# An antibody Fv against the BclA C-terminal domain

The binder covers a patch of strands and loops on a bacterial BclA C-terminal domain-containing protein. The surface is rich in glycine, alanine, threonine and asparagine, whose modest side chains leave stretches of backbone within reach. A proline, an isoleucine and a few charged residues lie among them.

Target sequence: MPPDNAATVAPGTDVEFPQDGPTSATDITRTGAGSFNLAAIGTYAVNWQVPVTEAGQLLLTLNGADLAYTVVGRATGTNQIVGSSLITTTVINSILTVRNPAGNPVALTITPLAGGTRPVSASLVITQLQ

Starting Fv: VH: QVQLQESGPGLVKPSETLSLTCTVSGFSSDWDEWHWVRQAPGKGLEWLGVIWIKGLTIYNTPFTSRLTISVDTSKNQFSLKLSSVTAADTAVYYCARSYDNDALHWGQGTLVTVSS VL: EIVLTQSPDFQSVTPKEKVTITCRASQSVSSRLHWYQQKPDQSPKLLIKHATTLESGIPSRFSGSGSGTDFTLTINSLEAEDAATYYCQQDLQFPYTFGQGTKLEIK

Predicted starting complex, target first:
């Protein structure tokens, strides 16, 4: 019985990326609808975009802990939140998510209707650098 | 409906390895999370770690040098090994399941006593 | 790690009365807080998930409230079978942590 809030990202919950795109890495694997294992200790480039209807913020977490320097957001409604960060892991098998921060007051509604007739999907690209 | 049953020796000698198995009925998907939690007699609950079906593990920090969690999908089992045990490791050990980071559903628990 | 502090540590309660148990988190966990009931010699049983959602099969006399750092479990009309230890738990971040427990006894 799956959760019914896939389109709404409450504070303290993670953006879901329901479809896998092209992949070239075996050390980066999906562990859930919005969570990804970074198996090796290293540095990763992470790029994401999430179209939402509310003003708000998103960030990256490692093992559920906020990476404060990765916070991005917009003060206006219906728009994309876009982020690009380098992150460094210090333990094997870290879990990466894109999160609506736990302290924020507003749930974010993911929308495919961002300005044109083609649907816009949330996307996440993780690249292991070294 | 998923059922969890812990099994293993109830008595382990100090300095040896505690070894437990959790048998799962209805073993299902890549997003199932299999947890171990323990409870010393008269004490609270202590989370030990988690494994996903493909073998990914995260351990609670105090246990990273002694704890191994593993999975055998052909037997619908996941296992816990805790090395170099002392009397402080005497506890009821629970396995528990979560799907996609949701709340825990618990097995029946098994008491392991560490004693000479 | 996130520390959860429950209050009270124990409480003796008369049947049919309202019981309130609190859980305070050392930092915001939003609604990533769950409540479990553990009767003597039994495993924990999920009561409330995500701070406020009653698990299927749990009596409606149980309810949960709160978000952020302050959470409450309420039993609106205590029954004798509710004598147990109650734990809160967060899963916002690893490691998962539990409150120290609140033991309810029937007077």
């Amino acid at each position: 019985m799956p959760p019914d809030n896939a389109a709404t990202v409450a504070p303290g919950t993670d953006v879901e990326f329901p479809q896998d795109g092209p992949t070239s890495a075996t050390d980066i694997t999906r562990t859930g609808a919005g969570s990804f294992n970074l198996a090796a200790i290293g540095t990763y480039a992470v790029n994401w975009q999430v179209p939402v209807t509310e003003a708000g913020q998103l960030l990256l977490t490692l093992n559920g802990a906020d990476l404060a320097y990765t916070v991005v957001g917009r003060a206006t409604g219906t728009n994309q939140i876009v982020g690009s960060s380098l992150i460094t892991t210090t333990v094997i098998n870290s879990i990466l998510t894109v999160r609506n921060p736990a302290g924020n007051p507003v749930a974010l509604t993911i929308t495919p209707l961002a300005g044109g007739t083609r649907p816009v999907s949330a996307s996440l690209v993780i690249t292991q650098l070294q | 409906q998923v059922q969890l049953q812990e099994s293993g020796p109830g008595l382990v000698k100090p300095s040896e390895t505690l070894s437990l198995t959790c048998t799962v009925s209805g073993f299902s998907s890549d997003w199932d999370e299999w947890h171990w939690v323990r409870q010393a007699p008269g004490k609270g609950l202590e989370w030990l770690g988690v494994i996903w079906i493909k073998g990914l593990t995260i351990y609670n920090t105090p246990f990273t040098s002694r704890l191994t969690i593993s999975v055998d999908t052909s037997k619908n089992q996941f296992s816990l090994k805790l090395s170099s045990v002392t009397a402080a490791d005497t506890a009821v050990y629970y396995c528990a399941r979560s799907y996609d980071n949701d709340a825990l559903h618990w097995g029946q628990g098994t008491l392991v006593t560490v004693s000479s | 790690e996130i520390v959860l502090t429950q209050s009270p540590d124990f409480q003796s309660v008369t049947p049919k009365e309202k019981v309130t148990i609190t859980c305070r988190a050392s930092q915001s966990v939003s609604s990533r807080l769950h409540w479990y009931q553990q009767k003597p010699d039994q495993s924990p049983k999920l009561l409330i998930k995500h701070a406020t959602t009653l698990e299927s099969g749990i009596p409606s006399r149980f309810s949960g409230s709160g978000s952020g750092t302050d959470f409450t479990l309420t039993i609106n009309s205590l029954e004798a079978e509710d004598a147990a230890t109650y734990y809160c738990q967060q899963d916002l971040q690893f490691p998962y942590t539990f409150g120290q427990g609140t033991k309810l006894e029937i007077k």

HC and LC mark residues of the binder's heavy and light chains, numbered sequentially along each chain and not by an antibody scheme. All structures are computer models, and every effect on binding is predicted from them, not measured. Each mutant is compared with the parent sequence, meaning the best design up to that point.

## The light-chain loops

How does LC Arg32→Ser, in CDR-L1, look for binding?

Result: Poor; predicted binding deteriorates sharply. The arginine rests against target Gly12 and hydrogen-bonds to its backbone, although it also lies near the like charge of target Arg99. The mutant yields no reliable model of the complex. Serine is probably too short to reach Gly12, a loss that seems to outweigh any relief from repulsion.

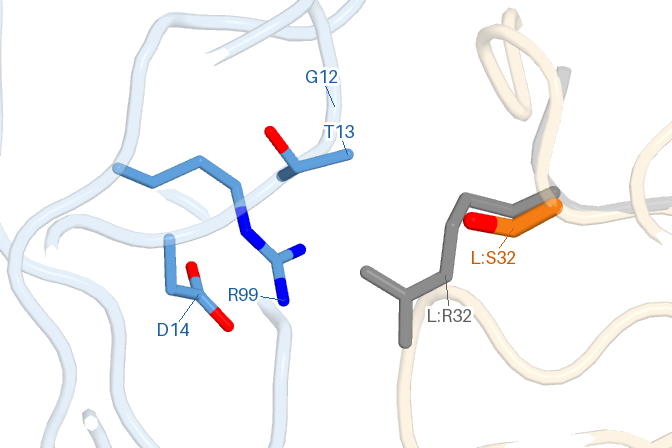
LC Arg32→Ser laid onto the parent pose, with the old side chain gray, the new one orange, and target Gly12, Thr13, Asp14 and Arg99 blue. Each close-up shows one of several predicted models, with close polar atoms joined by dashes; the text goes by what most predictions agree on, which may be fewer bonds.

After LC Ser30→Asp, in the same loop, does binding go down?

Result: Yes, it is predicted to fall a long way. The serine touches target Pro11 and Ala102 and hydrogen-bonds to the Pro11 backbone. The mutant's placement is uncertain, but aspartate is larger, charged and unable to donate a hydrogen bond from its side chain, any of which could matter.

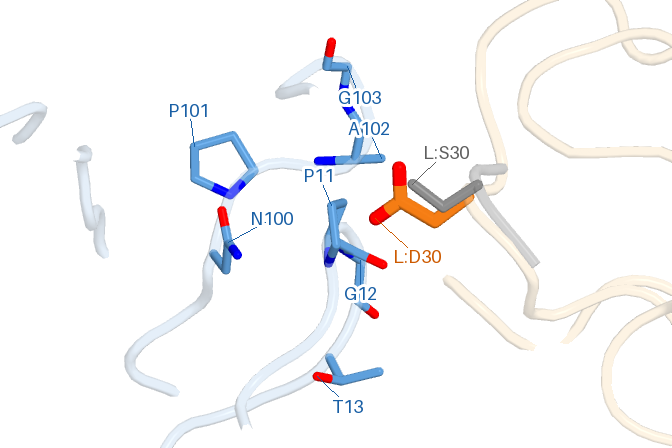
LC Ser30→Asp laid onto the parent pose, near target Pro11, Gly12 and Ala102.

What does LC Ser28→Gly, also in CDR-L1, do to complex formation?

Result: Complex formation is predicted to be strongly disfavoured. The serine lies against target Ala102, and no dependable binding arrangement emerges without it. Glycine removes the side chain and adds backbone freedom, which may loosen the loop.

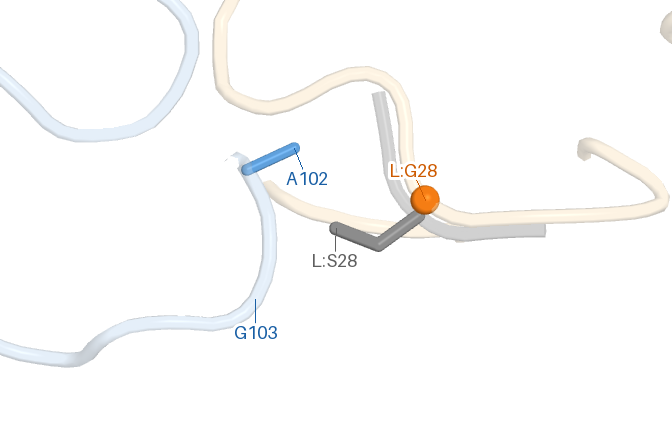
LC Ser28→Gly laid onto the parent pose, beside target Ala102 and Gly103.

Does LC Phe94→His, in CDR-L3, bring stronger binding than the parent sequence has?

Result: No, predicted binding weakens greatly. The phenylalanine leans on target Asn63, and their backbones share a hydrogen bond. The mutant cannot be placed with confidence. Histidine has the same backbone groups, so the larger, less polar phenyl ring may be what holds this segment in position.

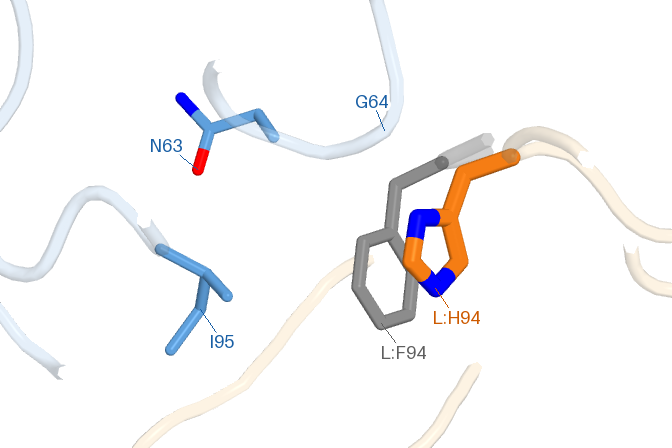
LC Phe94→His with target Asn63, Gly64 and Ile95.

How does LC Ser30→Arg look for binding?

Result: Poor; computed binding deteriorates severely. Serine's contacts with target Pro11 and Ala102 give way to an unreliable model. Since both charges fare badly here, size or the lost hydroxyl is a likelier cause than the sign of the charge.

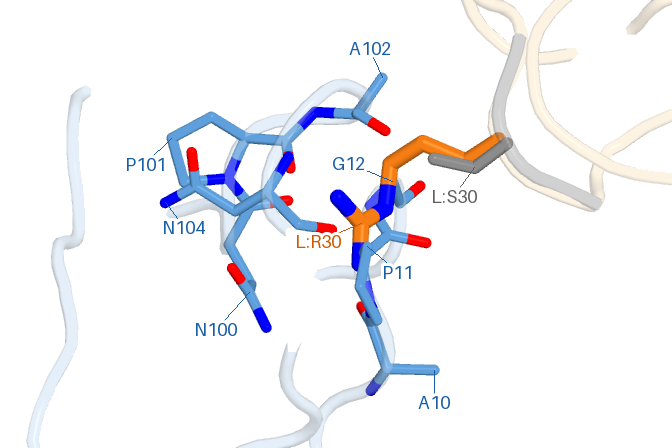
LC Ser30→Arg laid onto the parent pose, near target Pro11, Ala102 and Asn104.

## The heavy-chain tryptophans

Does binding drop after HC Trp31→Ser, in CDR-H1?

Result: Yes, the predicted drop is large. The tryptophan lies across target Arg30, Thr31, Gly32 and Ala33, whereas the mutant finds no convincing fit. A broad indole plausibly suits this stretch because glycine and alanine let it approach closely, and serine cannot cover the same area.

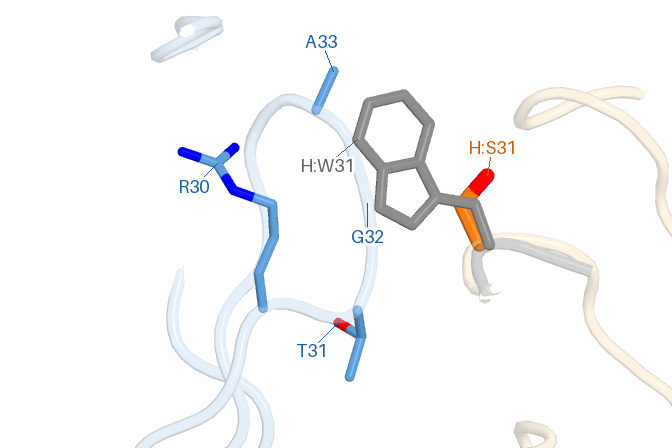
HC Trp31→Ser laid onto the parent pose, with target Arg30 through Ala33.

How does HC Trp52→Gln, in CDR-H2, affect complex formation?

Result: It is predicted to be heavily disfavoured. This tryptophan sits against target Thr31 and Ile95, both of which offer nonpolar surface. The mutant's contacts cannot be read reliably, but a flexible, polar glutamine is probably a poor substitute for the ring.

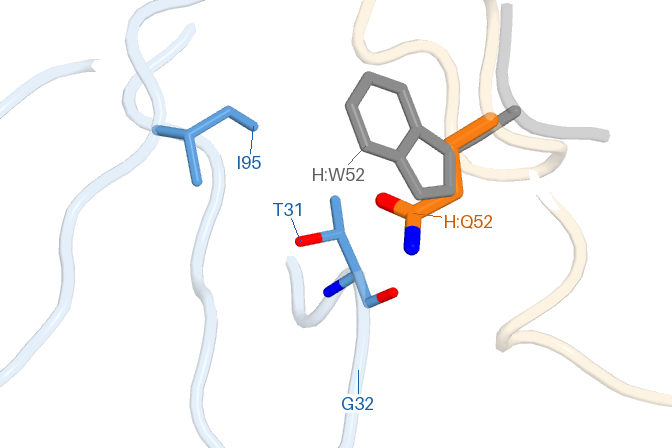
HC Trp52→Gln laid onto the parent pose, with target Thr31, Gly32 and Ile95.

## CDR-L1 and CDR-L3 around target Ala102

Does LC Ser30→Thr strengthen binding relative to the parent sequence?

Result: No, modelled binding is much weaker. Threonine keeps a hydroxyl that could in principle bond to the target Pro11 backbone, yet no trustworthy complex results. Its extra methyl group may crowd the space by target Pro11 and Ala102 or alter the loop's shape.

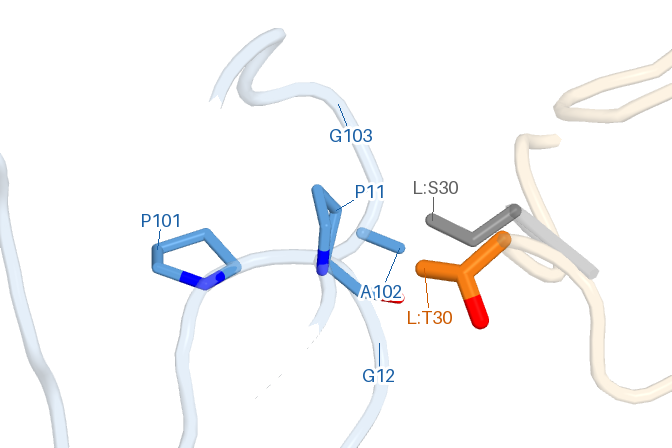
LC Ser30→Thr laid onto the parent pose, near target Pro11, Ala102 and Gly103.

How does LC Leu92→Gly, in CDR-L3, look for binding?

Result: Unremarkable, with predicted binding about the same, so the parent sequence stays. Leucine contacts target Gly12, Arg99 and Ala102, and its backbone hydrogen-bonds to Arg99. In the mutant the binder shifts, and glycine only grazes target Asn63, Gly64 and Ile95.

HC Leu56 trades target Asn93 for Thr29, HC Ile58 meets target Asn93, and LC Gln93 meets target Asn63. Meanwhile HC Trp31 loses target Ala33 and HC Trp52 loses target Ile95. The gains may roughly offset the losses, so a level outcome need not mean an unchanged interface.

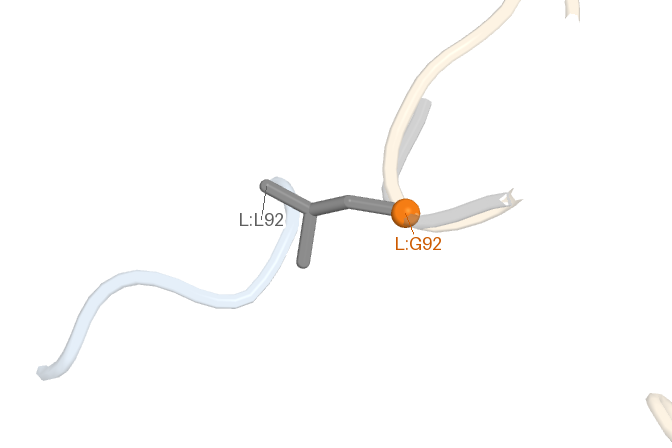
LC Leu92→Gly with the parent binder laid onto the new pose and no target residue close enough to draw.

After LC Ser30→Gln, does binding go down?

Result: Yes, it is predicted to go down steeply. Serine's fit against target Pro11 and Ala102 has no credible counterpart in the mutant. Aspartate, arginine, threonine and glutamine differ in chemistry but are all larger than serine, which suggests that room is limited.

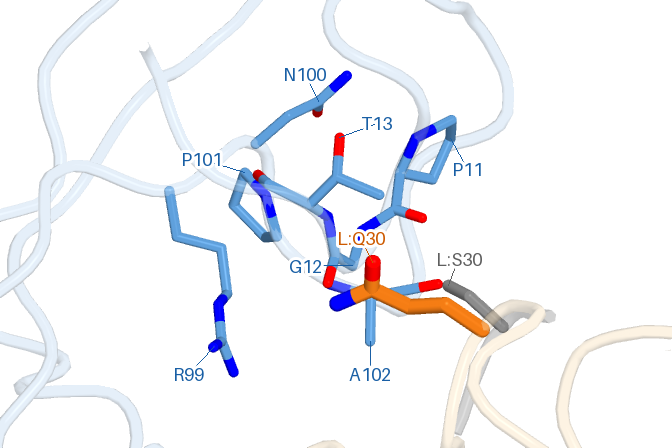
LC Ser30→Gln laid onto the parent pose, near target Pro11, Gly12, Arg99 and Ala102.

## Across the heavy-chain loops

What does HC Asn101→His, in CDR-H3, do to complex formation?

Result: Complex formation is predicted to be strongly favoured, and this mutant becomes the parent sequence. Both asparagine and histidine only brush target Ser35, so the contacts do not explain the gain.

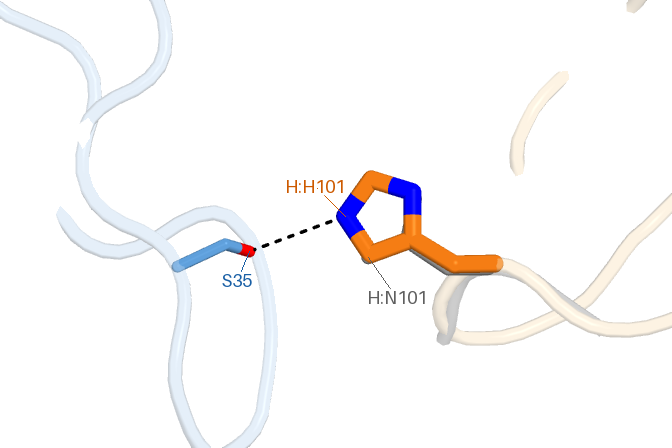
HC Asn101→His beside target Ser35.

Does HC Trp31→Asn bring stronger binding than the new parent sequence has?

Result: No, predicted binding is far weaker. Where tryptophan covers target Arg30 through Ala33, asparagine gives no well-defined complex. As with serine, a small polar side chain seems unable to replace the broad ring.

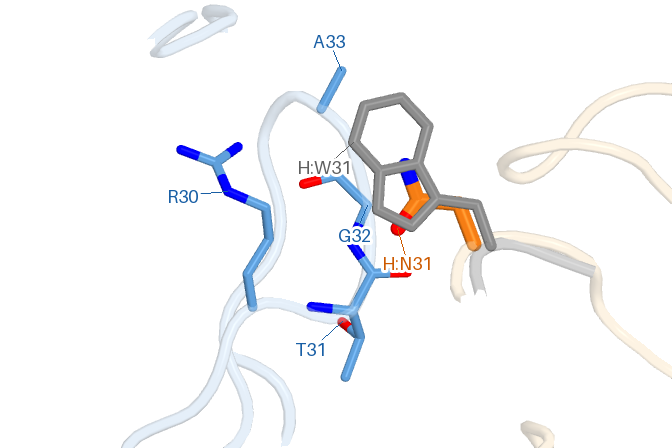
HC Trp31→Asn with target Arg30, Thr31, Gly32 and Ala33.

How does HC Leu56→Ile, in CDR-H2, look for binding?

Result: Promising: predicted binding improves, and the substitution joins HC His101 in the parent sequence. Leucine touches target Asn37 and Asn93. Isoleucine keeps both and also reaches target Thr29. Moving the branch nearer the backbone appears to fit these strand residues better at the same side-chain size.

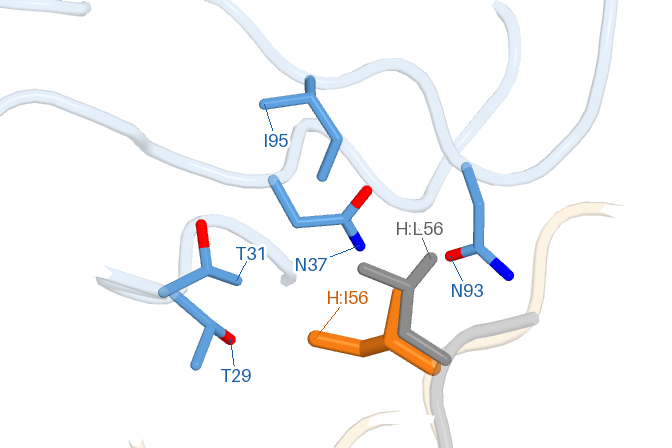
HC Leu56→Ile with target Thr29, Thr31, Asn37, Asn93 and Ile95.

## CDR-L3 and CDR-H2

Does binding fall after LC Leu92→Tyr?

Result: Yes, it is predicted to fall. Tyrosine keeps leucine's contacts with target Gly12 and Arg99, including the backbone hydrogen bond, but loses Ala102. LC Ser30 also loses target Ala102, and both LC Ser28 and LC Ser30 give up the hydrogen bonds they make to the target Gly103 backbone in the current parent sequence. The bulkier ring may nudge CDR-L1 off that loop, and a new contact between LC Ser30 and target Gly12 apparently does not compensate.

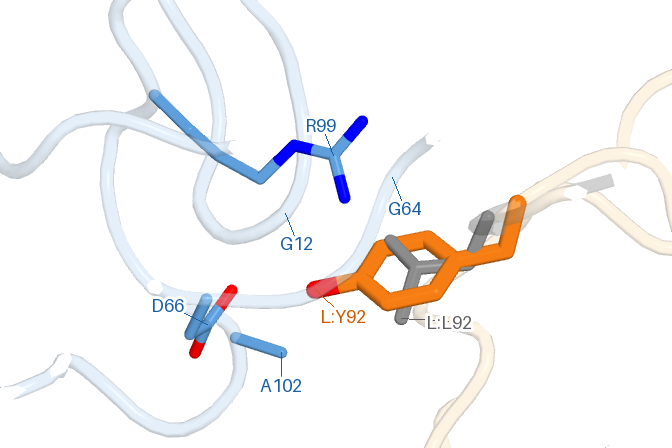
LC Leu92→Tyr with target Gly12, Gly64, Asp66, Arg99 and Ala102.

How does HC Trp52→His affect complex formation?

Result: It is predicted to be strongly disfavoured. Histidine still touches target Thr31 and adds a hydrogen bond to its backbone, while HC Lys54 gains one to the target Arg30 backbone. However, the contact with target Ile95 disappears, as do the bonds from LC Ser28 and LC Ser30 to target Gly103. Together with the glutamine mutant, this suggests that polar contacts do not replace tryptophan's nonpolar reach.

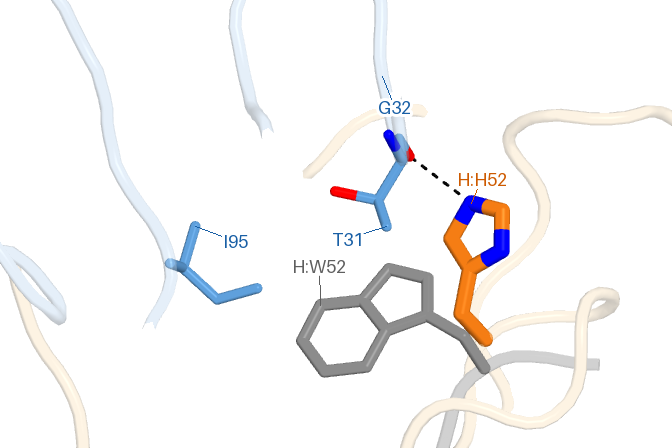
HC Trp52→His with target Thr31, Gly32 and Ile95.

Does HC Thr57→Gln, in CDR-H2, bring about stronger binding?

Result: No; predicted binding roughly matches that of the parent sequence, which is kept. Both residues hydrogen-bond to target Asn93 through their own backbone, which probably explains why the exchange matters little.

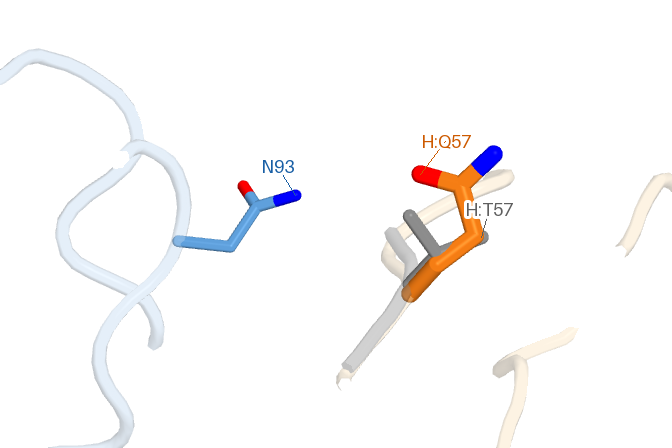
HC Thr57→Gln beside target Asn93.

## The whole interface

The best design carries HC Asn101→His and HC Leu56→Ile. It is predicted to bind far better than the starting Fv, and its interface is modelled with confidence.

Final Fv: VH: QVQLQESGPGLVKPSETLSLTCTVSGFSSDWDEWHWVRQAPGKGLEWLGVIWIKGITIYNTPFTSRLTISVDTSKNQFSLKLSSVTAADTAVYYCARSYDHDALHWGQGTLVTVSS VL: EIVLTQSPDFQSVTPKEKVTITCRASQSVSSRLHWYQQKPDQSPKLLIKHATTLESGIPSRFSGSGSGTDFTLTINSLEAEDAATYYCQQDLQFPYTFGQGTKLEIK

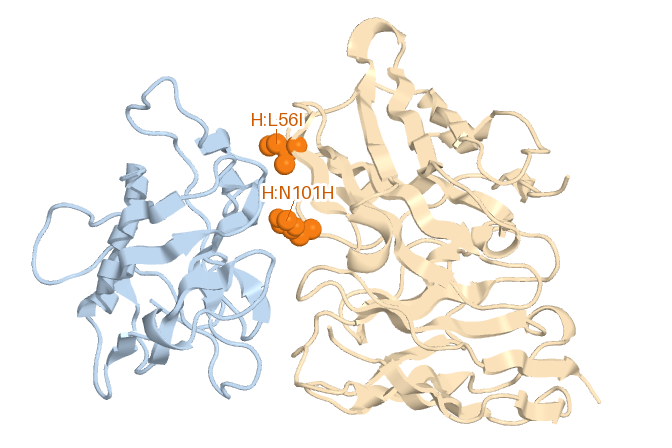
The final complex, with the target pale blue, the binder pale orange, and HC Ile56 and HC His101 as orange spheres.

On the heavy chain, the predictions favour broad rings and well-shaped nonpolar side chains: HC Trp31 over target Arg30 through Ala33, HC Trp52 against target Thr31 and Ile95, and HC Ile56 against target Thr29, Asn37 and Asn93. They also favour HC His101, which in the final model rests on target Ser35 and hydrogen-bonds to it, although that bond is absent when the substitution first appears. HC position 57 binds through its backbone and accepts threonine or glutamine.

On the light chain, they favour small serines at LC positions 28 and 30, beside target Ala102 and Gly103, a long LC Arg32 reaching the target Gly12 backbone, and LC Phe94 against target Asn63. LC position 92 does better with leucine than with tyrosine, while glycine is tolerated with a shifted pose.

The predictions argue against replacing these aromatic residues with smaller polar ones, enlarging LC Ser30, removing the side chain of LC Ser28, or shortening LC Arg32 merely because a like charge lies nearby.